# Supplementary Note: A Helical Minibinder against a Bacterial MoaD/ThiS Family Protein

The target was a MoaD/ThiS family protein from Bacteria.

Target sequence: MKEAPEMSIRLHLPSRFYYLYEGRDVLDVPGKSVAECLDELVRIIPLMKKALSYASGSMDPHIKVLVNQERVGREGLARKVNDGDEIHFVLGTA

Starting design (binder): VSRAIREARRELRRLRRSGKSKRRVRLEVLEILIRVLGEVDPEEERAMRKALRRLERGEPEFWTVFFRVMDRLAEKFPSEEMRRLVREVARA

In silico complex, binder last:
Amino acid sequence: MKEAPEMSIRLHLPSRFYYLYEGRDVLDVPGKSVAECLDELVRIIPLMKKALSYASGSMDPHIKVLVNQERVGREGLARKVNDGDEIHFVLGTA
Amino acid sequence: VSRAIREARRELRRLRRSGKSKRRVRLEVLEILIRVLGEVDPEEERAMRKALRRLERGEPEFWTVFFRVMDRLAEKFPSEEMRRLVREVARA
């Protein structure tokens, strides 16, 4: 199996950390959950682990996660995603 | 490329090869970055040196100070210079 999805989940990264991104704040990654997409993001940009305080199922509470414009509920980072979904990582607690 | 950034990148490369402990490397990375900050924002440099003195015991306070310094640098230096600096920081 050599073919992988070319467009899977679109990640919209927080603007605050733009200096970590190689000219783009939008990335397409594979994954079946928010957590899986975050694992892929951290593999591509290792400092994002620290920027988001991401570890094993949790992330900085000041960062909101939206899947297709809906805030993720109690399922947290385990929220399932499908090809073509978009995830926004947004700074703010308000 | 700004002289301060070039010098910082050289220092970071030397630090990467130094064999110092992880804790010592992190403190020196932050000292290097705060020194660069002082070239463009002396008031914020002073504030960050105070934060550095309180930071003796590590993360997550290290990363809070680190990203605050990086945010201020990113306000003053072009994106390409920042990307080169970040590349060296990540390697250190």

All structures and binding outcomes described here were generated by a structure prediction model, and none was measured in an experiment.

## Helix 2 of the binder, near K50 of the target

The first mutant carried a single replacement on helix 2, R26W, and was predicted to bind much more tightly than the starting design, which had served as the first running best. Binder R26 had sat close to K50 of the target, placing two positive charges near each other. W26 removed that clash of charge and made a light, glancing contact with target L47. Relief from repulsion is a plausible reason for the gain, though so slight a new contact does not fully account for its size. R26W was carried forward.

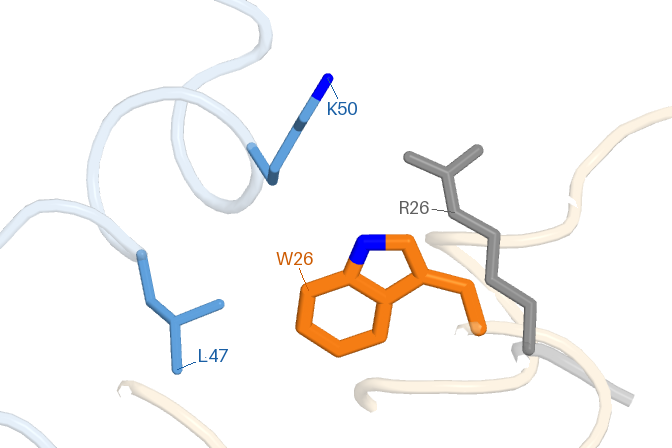
Close-up of R26W near target residues L47 and K50, with the old side chain in gray, the new one in orange and the target's residues in blue. Only one of the repeated predictions is pictured each time, with dashes for its possible hydrogen bonds; the text follows the consensus of the predictions, so the two can differ.

## Helix 4 and its neighbors, from L47 to Y19 of the target

The next mutant, P60E/W63E/V86G, combined two replacements on helix 4 with one on helix 5. It was predicted to bind more weakly than the running best. W63 had rested against target L47 and K50; E63 kept only the neighbor of opposite charge, K50, and lost L47. On helix 5, V86 had lain against L20 of the target, whereas G86 merely grazed Y19. Position 60 had no steady contact before or after. New contacts from F67, S79 and M82 of the binder did not make up the difference. The likely cause was the loss of nonpolar surface at 63, at 86 or at both, which this mutant could not separate. The running best was kept.

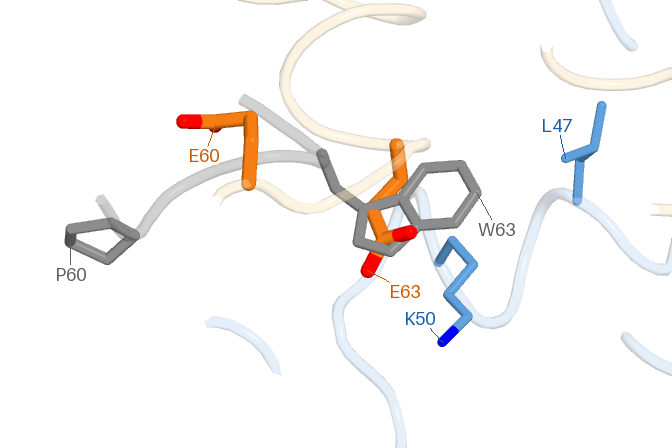
Close-up of W63E and P60E, with target residues L47 and K50 drawn.

F67P, a single replacement on helix 4, was predicted to be severely damaging. In the running best, F67 lay against F17, Y19, K50 and A51 of the target, a broad patch for one side chain. With P67 the model no longer gave a dependable placement of the binder, so there were no new contacts to compare. Proline has no aromatic ring and fits poorly within a helix, and either property could explain the loss. The running best stood.

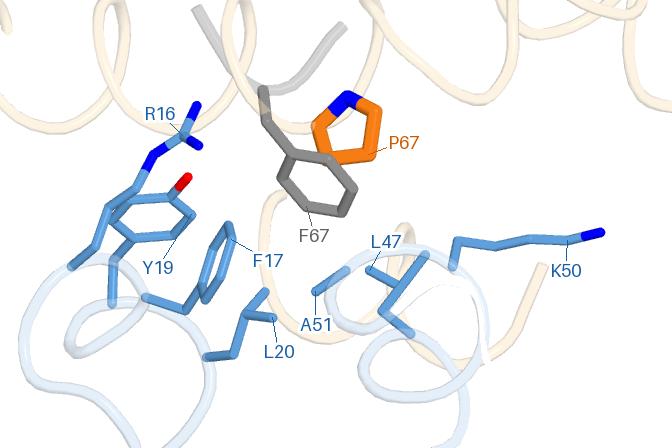
Close-up of F67P laid onto the earlier design's pose, with target residues R16, F17, Y19, L20, L47, K50 and A51 drawn.

R68Q/M70W/V89I placed two replacements on helix 4 and one on helix 5. The combination was predicted to bind far more weakly than the running best, again without a trustworthy pose. M70 had been in firm contact with target Y19, while R68 and V89 had only brushed R16 and L47 respectively. Tryptophan is much bulkier than methionine, and crowding at position 70 may have contributed, but the three replacements were not tested apart. None was carried forward.

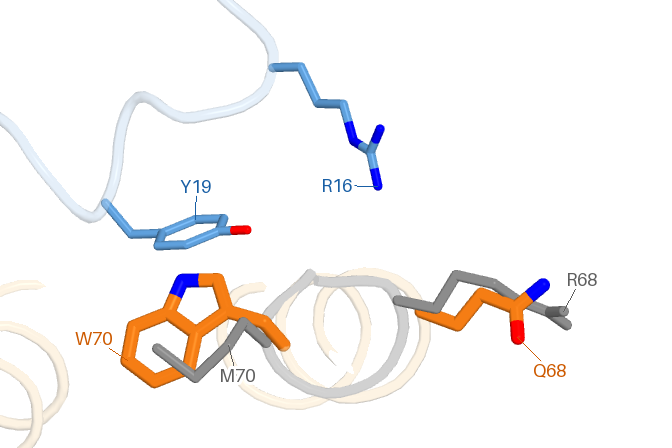
Close-up of M70W and R68Q laid onto the earlier design's pose, with target residues R16 and Y19 drawn.

## Helix 5 of the binder, along Y18 to E22 of the target

A single replacement on helix 5, R83I, was predicted to be advantageous, by a clear margin. R83 had lain along E22 of the target; I83 kept that neighbor and added Y18. Isoleucine is nonpolar and suits the face of a tyrosine, which may be why giving up a positive charge beside E22 did no apparent harm. Other binder residues shifted too: F67 exchanged Y19 for L20, S79 and M82 gained contact with Y18, and both D71 and A74 lost contacts with Y19. R83I joined R26W in the running best.

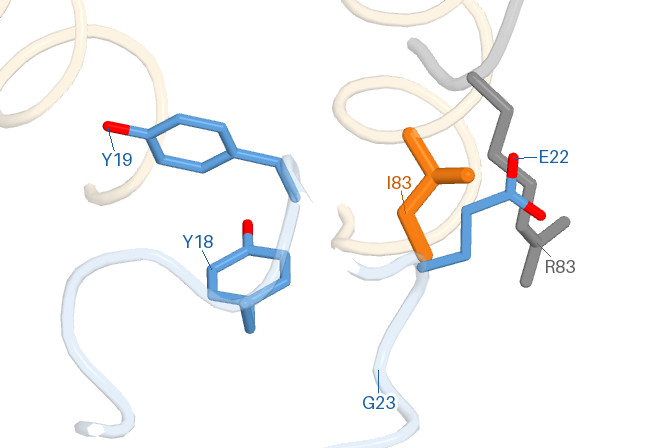
Close-up of R83I, with target residues Y18, Y19, E22 and G23 drawn.

M70L/M82F/R87S was predicted to be strongly damaging. L70 still lay against target Y19, as M70 had. M82 had covered both Y18 and Y19, but F82 only skimmed Y19. R87 had formed a salt bridge with E22; S87 replaced it with hydrogen bonds, from its side chain to the backbone of Y19 and E22 and from its own backbone to that of Y19. The lost salt bridge and the poorer cover over the two tyrosines are both reasonable suspects, and the mutant did not say which mattered more. The running best was unchanged.

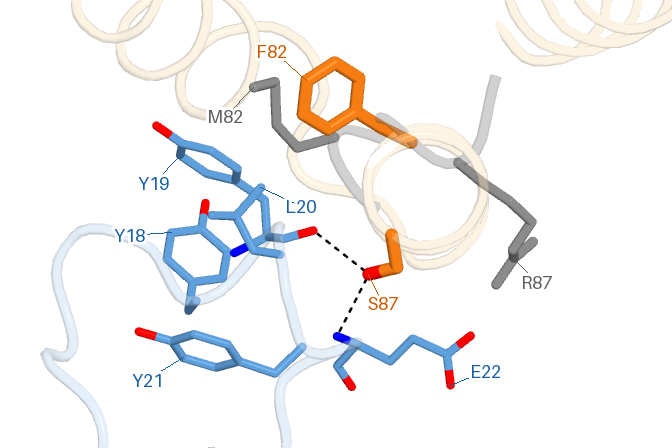
Close-up of R87S and M82F, with target residues Y18, Y19, L20, Y21 and E22 drawn.

V86S, also on helix 5, was predicted to bind more weakly than the running best. V86 had touched both Y19 and L20 of the target. S86 stayed against Y19 and its side chain formed a hydrogen bond to the backbone there, but contact with L20 disappeared. The inference is that a small polar side chain gave up nonpolar contact worth more than the hydrogen bond it gained. Valine was retained.

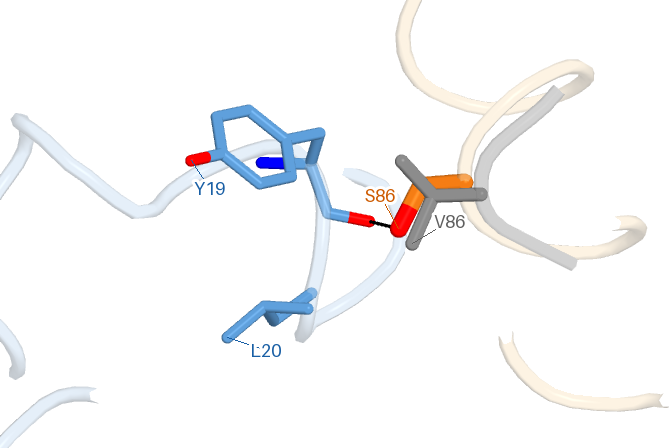
Close-up of V86S, with target residues Y19 and L20 drawn.

At the same position, V86I was predicted to be damaging, and by a wide margin. I86 kept Y19 but, like serine, lost L20. The disturbance spread further: S79 let go of target Y18, and M82 let go of both Y18 and Y19, while F67 and D71 gained contacts with Y19 and D71 also came to rest against R16. Isoleucine is only slightly larger than valine, yet that extra bulk may have been enough to push helix 5 out of place. Valine stayed in the running best.

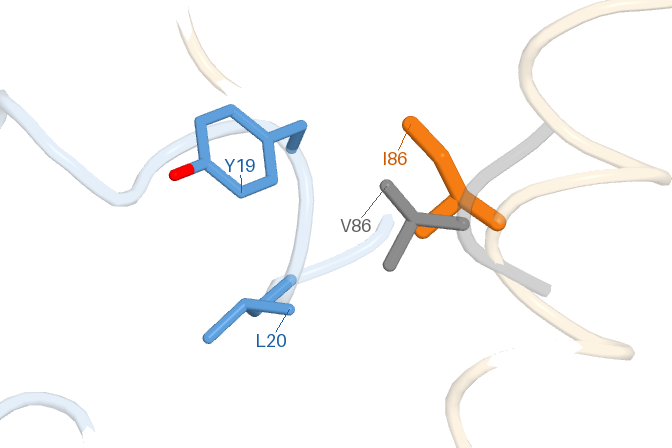
Close-up of V86I, with target residues Y19 and L20 drawn.

## Helices 3, 4 and 5, around Y18, Y19 and L20 of the target

A74S, on helix 4, was predicted to be tolerated, with binding about equal to that of the running best. A74 had rested against target Y18; S74 made only light contact with Y18 and Y19. F67 lost its contact with L20, and M82 lost Y19. Serine is close to alanine in size, which fits the small effect. With nothing gained, the running best kept its alanine.

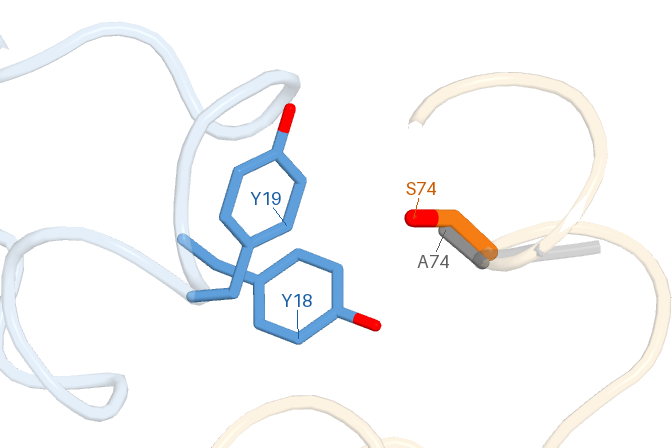
Close-up of A74S, with target residues Y18 and Y19 drawn.

The mutant M70S/S79E/I83V was predicted to bind far more weakly, and the model offered no reliable pose for it. Before the change, M70 lay against target Y19, S79 against Y18, and I83 against Y18 and E22. M70S and I83V both reduced nonpolar side chains, and S79E introduced a negative charge; any of these might have contributed, and the result belongs to the three together. The running best remained in place.

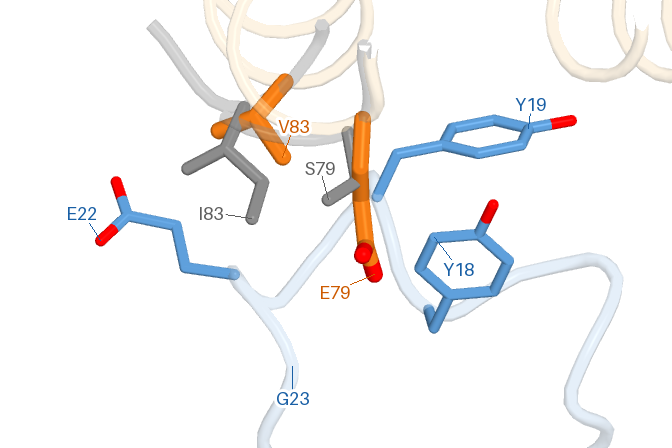
Close-up of I83V and S79E, with target residues Y18, Y19, E22 and G23 drawn.

K50E/L55A/A90Q joined two replacements on helix 3 of the binder to one on helix 5, and was predicted to bind more tightly than the running best. The binder's own K50 and L55 had no steady contact with the target, and neither did E50 or A55. At position 90, alanine had only grazed target L47, whereas the side chain of Q90 formed a hydrogen bond to the backbone of L20 and lay against that residue. A74 also regained Y19, while F67 lost L20. The longer, polar glutamine offers the most visible explanation, but the helix 3 replacements were never tested without it. All three were carried forward.

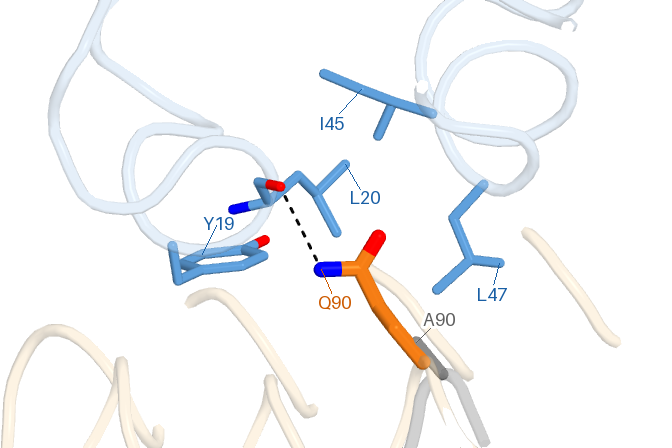
Close-up of A90Q, with target residues Y19, L20, I45 and L47 drawn.

M82P, on helix 5, was predicted to be severely damaging. M82 had covered Y18 and Y19 of the target, and P82 had no steady contact at all. Around it, S79 and I83 lost Y18 and A74 lost Y19, although F67, D71 and I83 each found new contact with Y19. Proline tends to disrupt a helix, which would fit a change felt well beyond its own position. Methionine was kept.

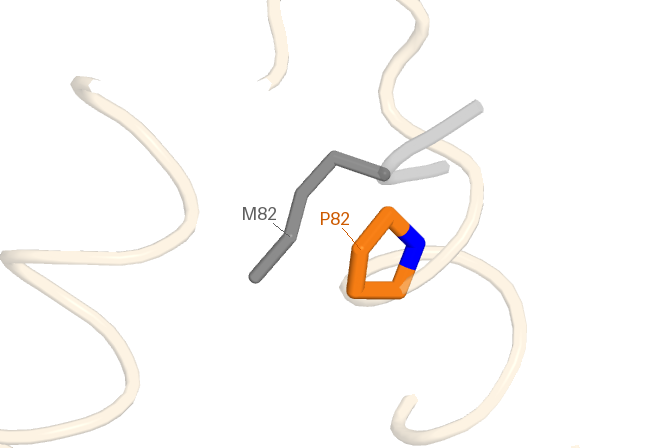
Close-up of M82P, with the old binder laid onto the new pose and no target residue close enough to be drawn.

V86S was then tried again, now on the running best that contained Q90, and was predicted to be tolerated, with essentially no change. V86 had been touching only target Y19 in this version. S86 kept that contact and added its side-chain hydrogen bond to the Y19 backbone, while A74 lost Y19. This time there was no contact between V86 and L20 to lose, which may be why the earlier penalty did not return. The running best was not altered.

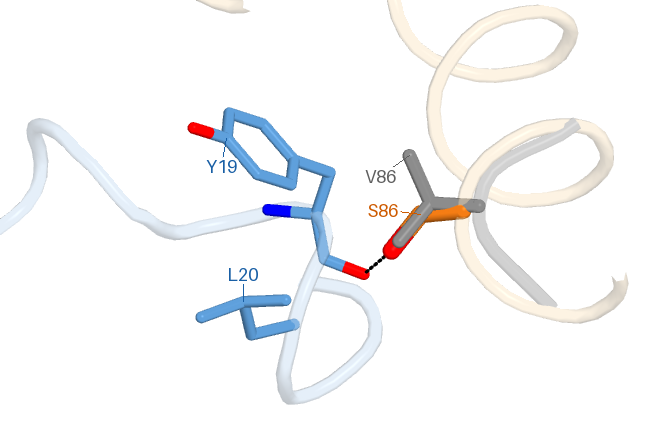
Close-up of V86S in the Q90-containing design, with target residues Y19 and L20 drawn.

E56R/T64S/V86S added replacements on helices 3 and 4 to the same serine. It too was predicted to be tolerated, on a par with the running best. Neither position 56 nor position 64 had steady contact with the target before or after, so their silence is unsurprising. S86 behaved as it had alone, and A74 again lost Y19. Nothing was carried forward.

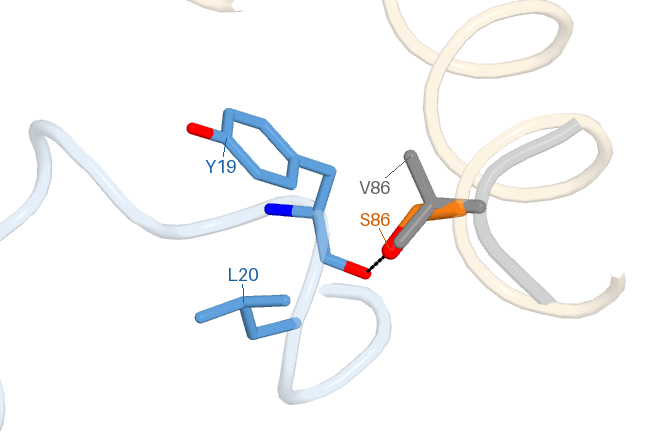
Close-up of V86S in the mutant that also carried E56R and T64S, with target residues Y19 and L20 drawn.

## Position 67 of the binder, over F17, K50 and A51 of the target

F67Y was predicted to be severely damaging, and the model again failed to settle on a dependable pose. F67 had lain against F17, K50 and A51 of the target. Tyrosine keeps the aromatic ring and adds one hydroxyl group, so the added polarity or size was probably poorly accommodated here. Phenylalanine was retained.

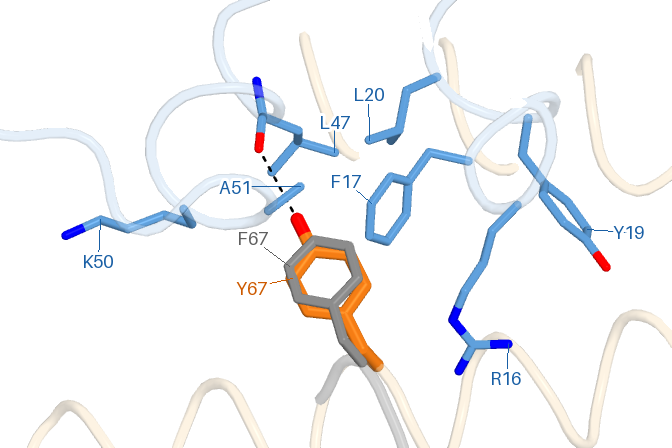
Close-up of F67Y, with target residues R16, F17, Y19, L20, L47, K50 and A51 drawn.

F67L/A74G/V86S was predicted to bind far more weakly than the running best. L67 held on to A51 but lost F17 and K50. G74 only grazed Y18, where A74 had rested against both Y18 and Y19. S86 made the same contacts as before. Because V86S alone had been tolerated in this same design, the loss probably came from F67L, A74G or their combination, each of which reduced nonpolar surface. The running best stood.

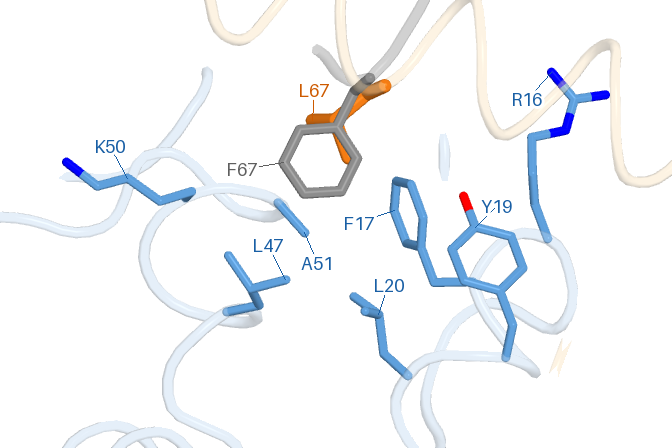
Close-up of F67L, with target residues R16, F17, Y19, L20, L47, K50 and A51 drawn.

## The assembled interface

The overall best was the K50E/L55A/A90Q mutant, which also carried R26W and R83I. It was predicted to bind much more tightly than the starting design.

Final design (binder): VSRAIREARRELRRLRRSGKSKRRVWLEVLEILIRVLGEVDPEEERAMREALRRAERGEPEFWTVFFRVMDRLAEKFPSEEMIRLVREVQRA

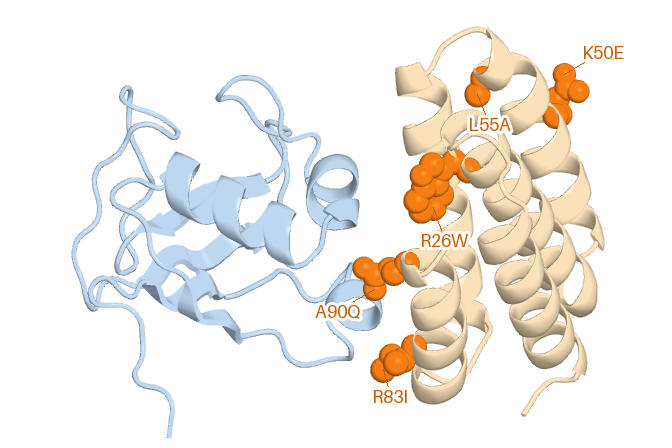
The whole final complex, with the target in pale blue, the binder in pale orange and the side chains that differ from the start as orange spheres.

## What this target wants from a binder

The predictions favored a mostly nonpolar face on helices 4 and 5, framed by a few charged and polar contacts. F67 had the clearest requirement: proline and tyrosine each failed alone, and leucine failed in company, so phenylalanine over F17, K50 and A51 of the target was best left alone. M70 and M82 covered the tyrosines Y18 and Y19. Proline at 82 was damaging by itself; the other changes at these two positions were tested only in combinations, all of which fared badly.

Position 83 favored isoleucine over arginine, while valine there remained unresolved. Position 86 suited valine; isoleucine was harmful, and serine was acceptable only in the later design. Position 74 accepted serine, with glycine in doubt. Near K50 of the target, tryptophan at 26 was favored over a positive charge, and W63 appeared worth keeping, though its replacement was tested only alongside others.

At the edges, D71 paired with target R16 and R87 with E22. D71 was never varied and R87 only in combination, so keeping both was the cautious choice. Glutamine at 90, reaching the backbone of L20, was promising but not isolated. The patterns to avoid were proline within the contacting helices, added bulk at 86 and positive charge beside K50 of the target.